# Nanobody mutations at the FliJ interface

The target was the flagellar protein FliJ from Nitrosomonas: MATLHSLKRLLEHAQQQLDDSATKLARLNLKQQESEKTLKLLVDYRRSYQNRIMASAEDGIDPVEWRNYQAFIGKLDTAIGEQQKVVARSLQHTAAGHAEFHAHRRRLKSYGTLAQRHQLDHAAQLSKQEQRQQDEHTTNGISHRSRSR

The starting nanobody, numbered sequentially along its chain, was: EVQLVESGGRLVRTGGSLRLSCAASGYGFKRSQMGWFRQAPGKEREVVAAIIVVTGIAWYADSVKGRFTISRDNAKNTVYLQMNSLKPEDTAVYYCARADRPTGLQTLPSEYDYWGQGTQVTVSS

All structures and binding effects described here were computed, and none was measured.

## The loops along the target's Leu41 to Arg52 stretch

The first mutant changed the nanobody's Arg31 to Lys in CDR1 and Pro102 to Val in CDR3. Arg31 had rested on target Leu41, and Pro102 on target Tyr45. The mutant was predicted to bind less avidly than the starting design, which remained the template (the best design so far). It could not be placed reliably on FliJ, so there were no new contacts to explain the loss.

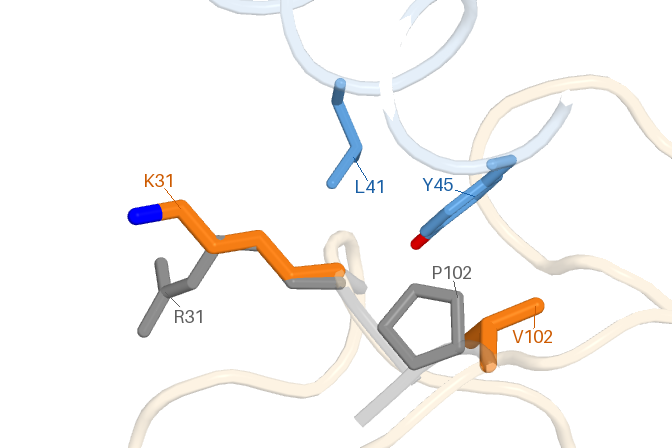
Arg31 to Lys and Pro102 to Val beside target Leu41 and Tyr45, with old side chains gray, new ones orange and target residues blue. In every panel, a dashed line is a polar contact in that particular model; the discussion ignores those that don't recur across predictions.

Next came Ser32 to Gly in CDR1 and Gly104 to Arg in CDR3. Ser32 had grazed target Tyr45, while Gly104 lay lightly against target Ser48, Tyr49 and Arg52. The interaction was computed to be disfavoured, and the binding geometry was uncertain. Repulsion from target Arg52 was a possible cause, as was a more flexible CDR1.

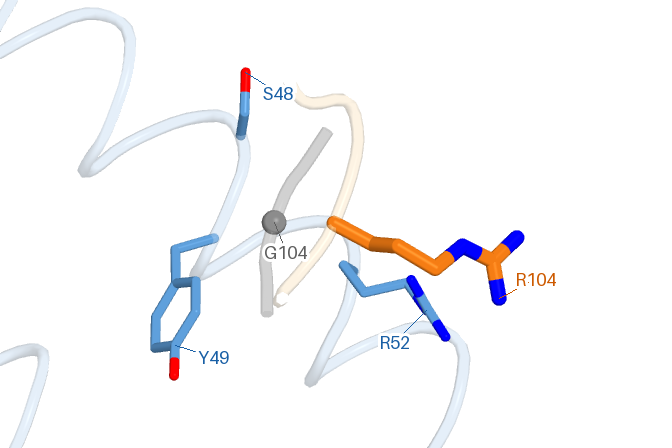
Gly104 to Arg, overlaid on the template's pose, with target Ser48, Tyr49 and Arg52.

Ala58 to Tyr in CDR2 was paired with Glu111 to Ala in CDR3. The Ala58 backbone had hydrogen-bonded to target Lys75, and Glu111 had formed a salt bridge with target Arg52. This binder underperformed the template in the predictions and gave no dependable structure. Alanine cannot form that salt bridge, but the added bulk at position 58 could equally have been responsible.

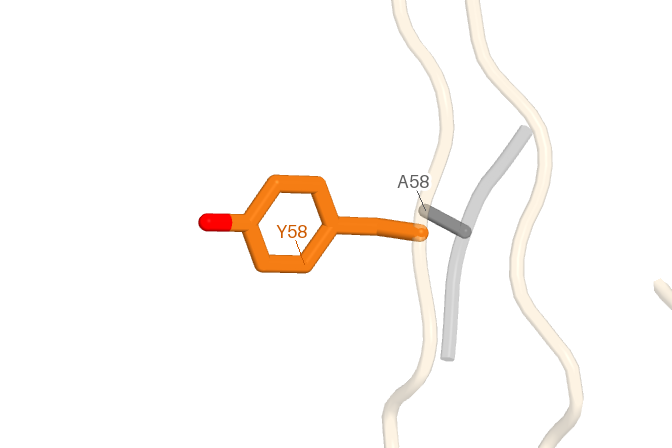
Ala58 to Tyr, with no target residue near enough to draw.

Two CDR2 mutations followed, Val54 to Tyr and Ile57 to Val. Val54 had skimmed target Thr38, Leu41 and Leu42, whereas Ile57 nestled against target Phe72, Lys75 and Leu76. The pair left the nanobody a weaker predicted binder, with no clear placement. Tyrosine may have crowded its site, or the shorter valine may have left a gap.

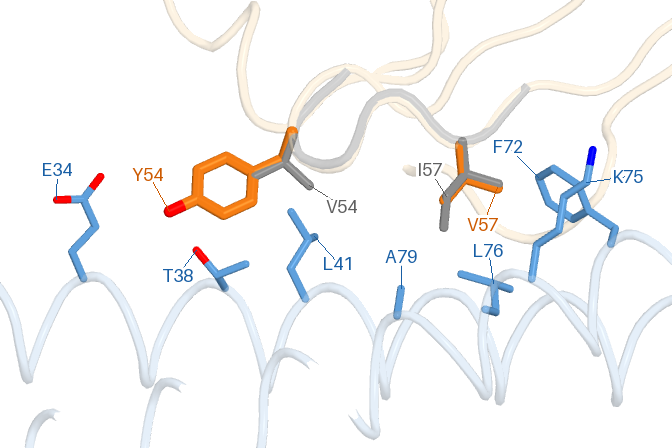
Val54 to Tyr and Ile57 to Val, overlaid on the template's pose, with target Thr38, Leu41, Phe72 and Leu76.

Leu108 to Arg altered a CDR3 residue that only just reached target Arg52. The computed verdict was no gain, no loss, and the template stayed. The new arginine brought a positive charge close to target Arg52, which suggested that this edge of the interface had enough room or solvent to soften the repulsion.

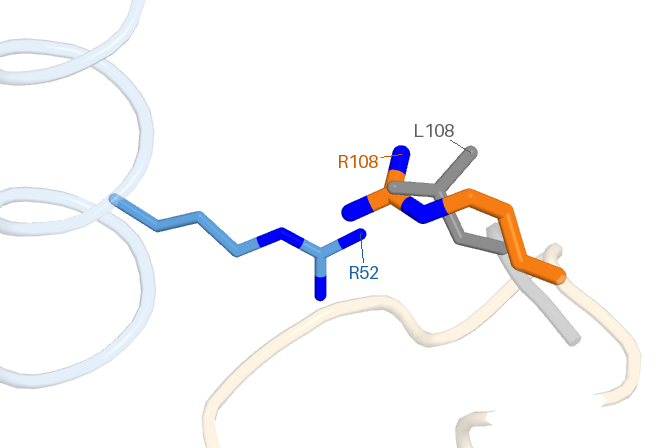
Leu108 to Arg beside target Arg52.

Thr55 to Tyr in CDR2 came with Thr103 to Asp in CDR3. Thr55 had leaned on target Leu42, and Thr103 had brushed target Ser48 and Arg52. The mutant was expected to bind much as the template did and was not kept. Tyr55 retained target Leu42 and reached target Ala79 and Gln83, while Asp103 formed a salt bridge with target Arg52. The cost of stripping water from these polar groups may have offset the extra contacts.

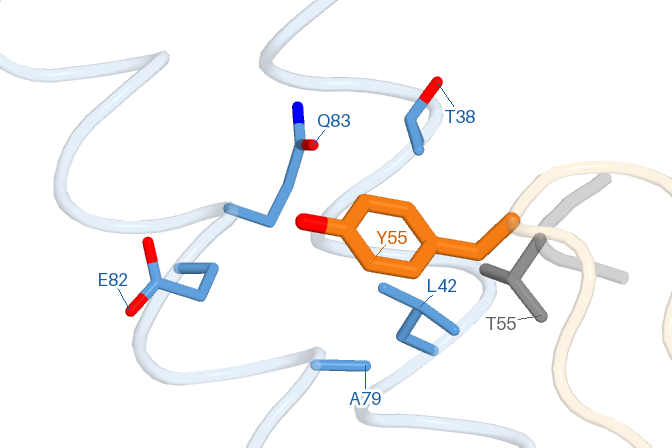
Thr55 to Tyr with target Leu42, Ala79 and Gln83.

## CDR3 against target Tyr45 and Tyr49

Pro102 to Gln replaced only the proline lying on target Tyr45. Interaction with FliJ was predicted to be disfavoured. No trustworthy complex emerged, though a polar amide was plausibly a poor match for this largely nonpolar patch.

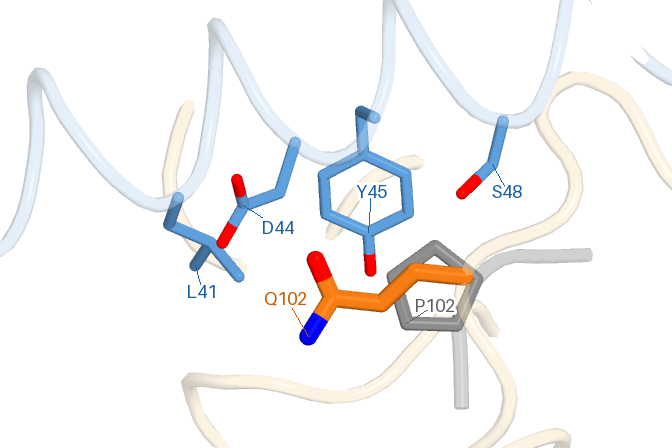
Pro102 to Gln, overlaid on the template's pose, with target Leu41, Asp44, Tyr45 and Ser48.

Pro102 to Trp replaced the same proline on target Tyr45. This binder outperformed the template in the modelling and became the new template. Trp102 covered target Leu41 and Leu42 as well as Tyr45. Elsewhere, the nanobody's Gly104 gained a backbone hydrogen bond to target Tyr45 and its Thr55 reached target Ala79, although its Trp59 lost contact with target Phe72. The broad indole ring probably buried a hydrophobic surface that proline, valine and glutamine could not span.

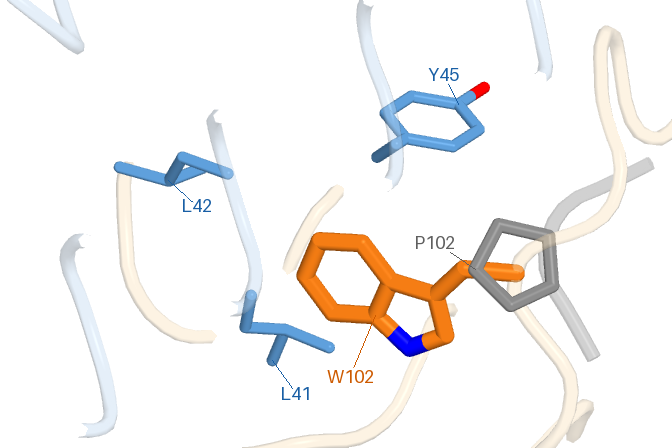
Pro102 to Trp with target Leu41, Leu42 and Tyr45.

On the Trp102 template, Gln106 to Leu changed a CDR3 residue with no consistent target contact. It left the nanobody a far weaker predicted binder, without a reliable bound structure. The template's contacts did not explain this, though the glutamine may have supported the loop's shape.

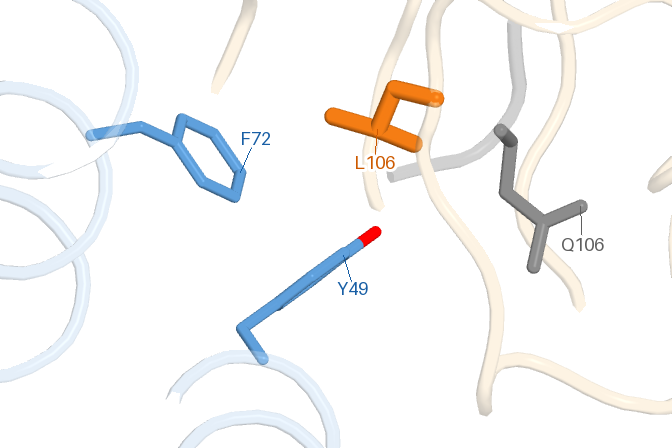
Gln106 to Leu near target Tyr49 and Phe72.

Gln33 to Thr in CDR1 was combined with Trp102 to Pro. Both old residues had pressed on target Tyr45, and the tryptophan also on target Leu41 and Leu42. This was one to drop, with worse predicted binding. Its geometry was unresolved, but losing the indole was the likely cause, given the earlier single mutant. The effect of Thr33 could not be separated out.

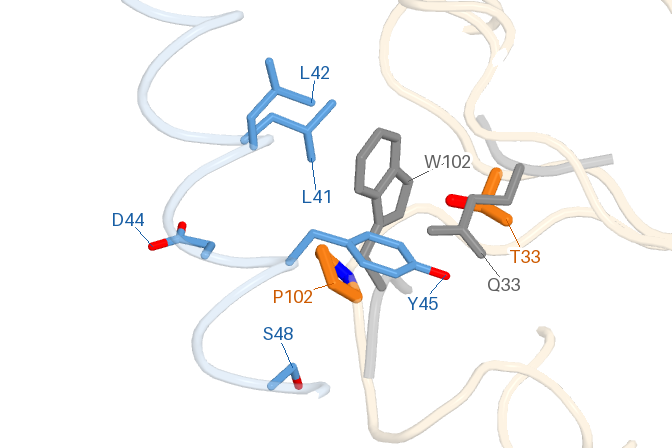
Trp102 to Pro and Gln33 to Thr with target Leu41, Leu42 and Tyr45.

Leu105 to Phe changed the CDR3 residue seated against target Tyr49 and Tyr69. The mutant was predicted to bind far less avidly than the template, and no convincing complex was found. Since both side chains are hydrophobic, shape was the likelier problem: a rigid, flat ring may not have fitted where the branched leucine did.

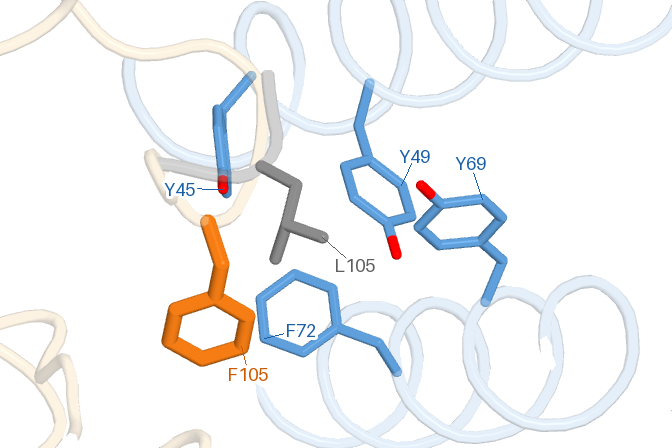
Leu105 to Phe, overlaid on the template's pose, with target Tyr45, Tyr49, Tyr69 and Phe72.

## CDR1, CDR2 and the flanks of the aromatic patch

Arg31 to Tyr in CDR1 was made with Ile52 to Val in CDR2. In this template, Arg31 touched target Leu41 and formed a salt bridge with target Glu34, while sitting near the positive charge of target Lys37. Ile52 lay on target Tyr45. The interaction was computed to be favoured, and both mutations joined Trp102 in the template.

Tyr31 lay against target Lys37 and Leu41, while Val52 made only glancing contact with target Leu42, Tyr45 and Phe72. The nanobody's Lys30 took up the salt bridge to target Glu34, its Ala58 backbone bonded to target Lys75, and its Gln106 hydrogen-bonded to target Tyr49. Trading charge repulsion for ring packing may have helped, but neither mutation was tested alone.

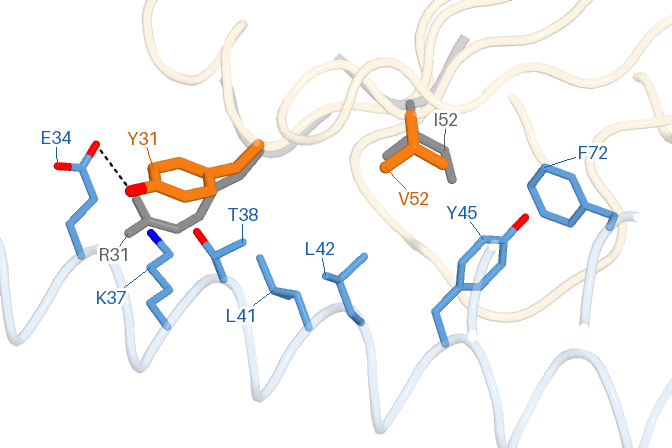
Arg31 to Tyr and Ile52 to Val with target Glu34, Lys37, Leu41 and Tyr45.

Val52 to Ile was then paired with Leu105 to Gly. Val52 had only those glancing contacts, whereas Leu105 sat against target Tyr49, Arg52 and Tyr69. This binder underperformed the template in the calculations. Ile52 settled back on target Tyr45, but Gly105 scarcely reached target Arg52, and the backbone hydrogen bonds from nanobody Thr103 and Gly104 to target Ser48 and Tyr45 disappeared. Removing the leucine probably loosened the CDR3 tip, although Ile52 may have contributed.

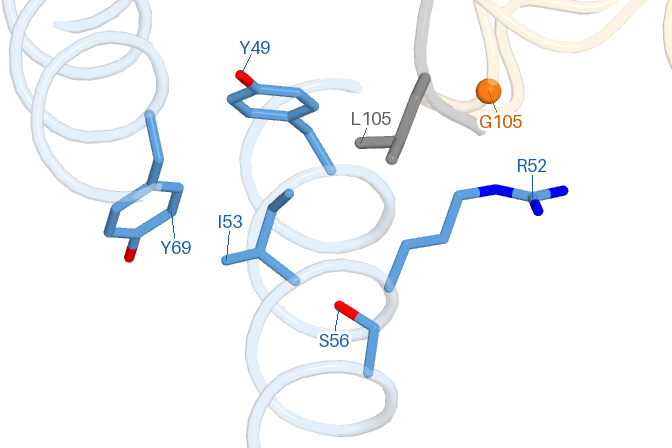
Leu105 to Gly with target Tyr49, Arg52 and Tyr69.

Ala58 to Asp and Trp59 to Leu changed neighbours in CDR2. Ala58 had held target Lys75 through its backbone, and Trp59 had rested on target Phe72. The pair left the nanobody a much weaker predicted binder, with no credible placement. Lost aromatic packing or a poorly accommodated charge could each have played a part.

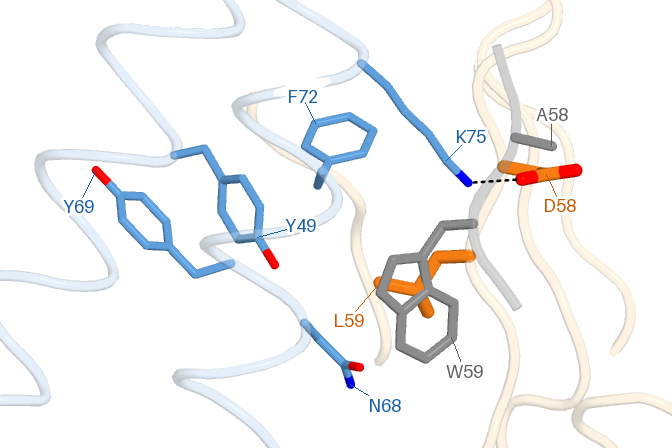
Ala58 to Asp and Trp59 to Leu with target Asn68, Tyr69, Phe72 and Lys75.

Tyr31 to Lys came with Ile57 to Leu. Tyr31 had covered target Lys37 and Leu41, and Ile57 had fitted against target Phe72, Lys75 and Leu76. The verdict was to drop it, as it was predicted to bind far worse. With no reliable structure, I could only infer that lysine restored the repulsion with target Lys37, or that leucine's different branching spoiled the fit.

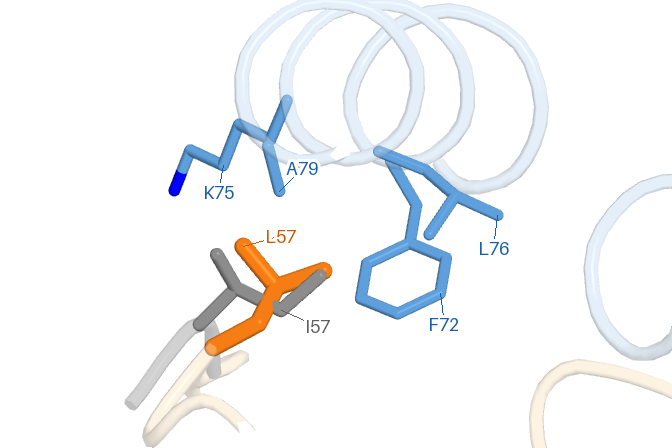
Ile57 to Leu with target Phe72, Lys75, Leu76 and Ala79.

Gln33 to Leu in CDR1 was combined with Glu111 to Gln in CDR3. Gln33 had hydrogen-bonded to target Tyr45, and Glu111 had made its salt bridge with target Arg52. The mutant was expected to bind more avidly than the template, and both mutations were carried forward.

Leu33 only brushed target Tyr45 and Gln111 had no persistent target contact, so direct contacts did not explain the gain. Farther off, nanobody Trp59 met target Asn68, and the backbone of nanobody Tyr60 hydrogen-bonded to that same residue. The binder may have seated itself a little differently, and the salt bridge appeared dispensable.

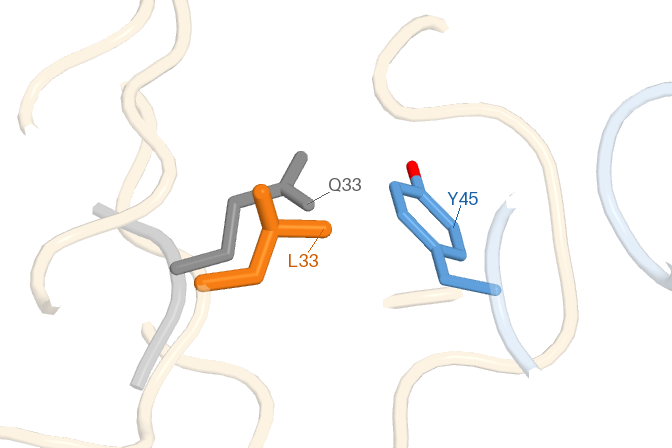
Gln33 to Leu beside target Tyr45.

Thr55 to Ile was paired with Gly104 to Ile. Thr55 had touched target Leu42, and the Gly104 backbone had bonded to target Tyr45. The modelled interaction was essentially unaffected, so the template stayed. Both contacts survived, and nanobody Trp102 gained contact with target Leu42 while nanobody Thr103 lost its backbone bond to target Ser48. Position 104 apparently had room for a side chain, making bulk alone a less likely explanation for the earlier Arg104 mutant.

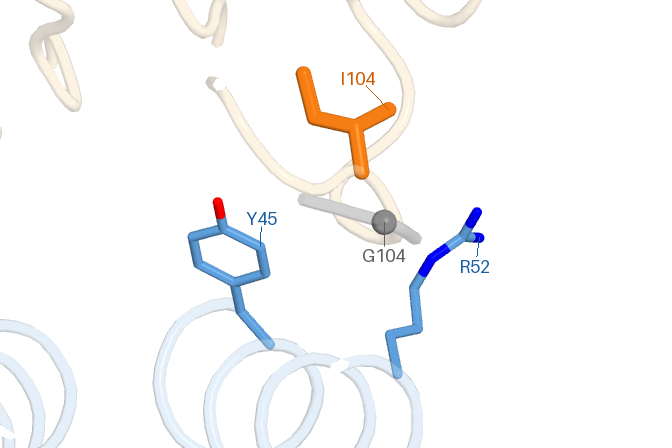
Gly104 to Ile with target Tyr45 and Arg52.

## The whole interface

The best design carried Arg31 to Tyr, Gln33 to Leu, Ile52 to Val, Pro102 to Trp and Glu111 to Gln, and was predicted to bind far better than the start, with a confidently modelled interface.

Its sequence was: EVQLVESGGRLVRTGGSLRLSCAASGYGFKYSLMGWFRQAPGKEREVVAAIVVVTGIAWYADSVKGRFTISRDNAKNTVYLQMNSLKPEDTAVYYCARADRWTGLQTLPSQYDYWGQGTQVTVSS

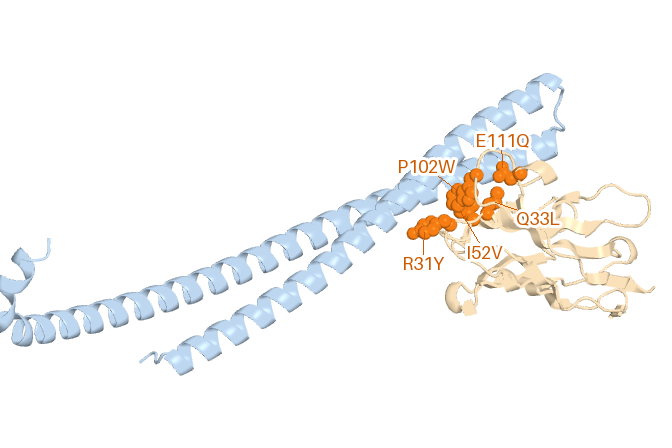
The final complex, with FliJ pale blue, the nanobody pale orange and the side chains that differ from the start as orange spheres.

On these FliJ helices, the predictions favoured well-fitted hydrophobic side chains over added salt bridges. The clearest preferences came from single mutants in CDR3: tryptophan at 102 over target Leu41 and Tyr45, leucine at 105 against target Tyr49, Arg52 and Tyr69, and glutamine at 106, which ended up hydrogen-bonded to target Tyr49.

Paired mutations gave less certain support for nanobody Tyr31 beside target Lys37 and Leu41, for Leu33, Val52 and Gln111, and for keeping the binder's Ile57, Ala58 and Trp59 along the target's Asn68 to Leu76 stretch. Binder positions 55, 103 and 108 tolerated change without predicted benefit.

The predictions argued against glutamine or proline at 102, phenylalanine at 105 and leucine at 106. More tentatively, they also argued against glycine at 105 and a positive charge at 31 or 104, near target Lys37 and Arg52 respectively.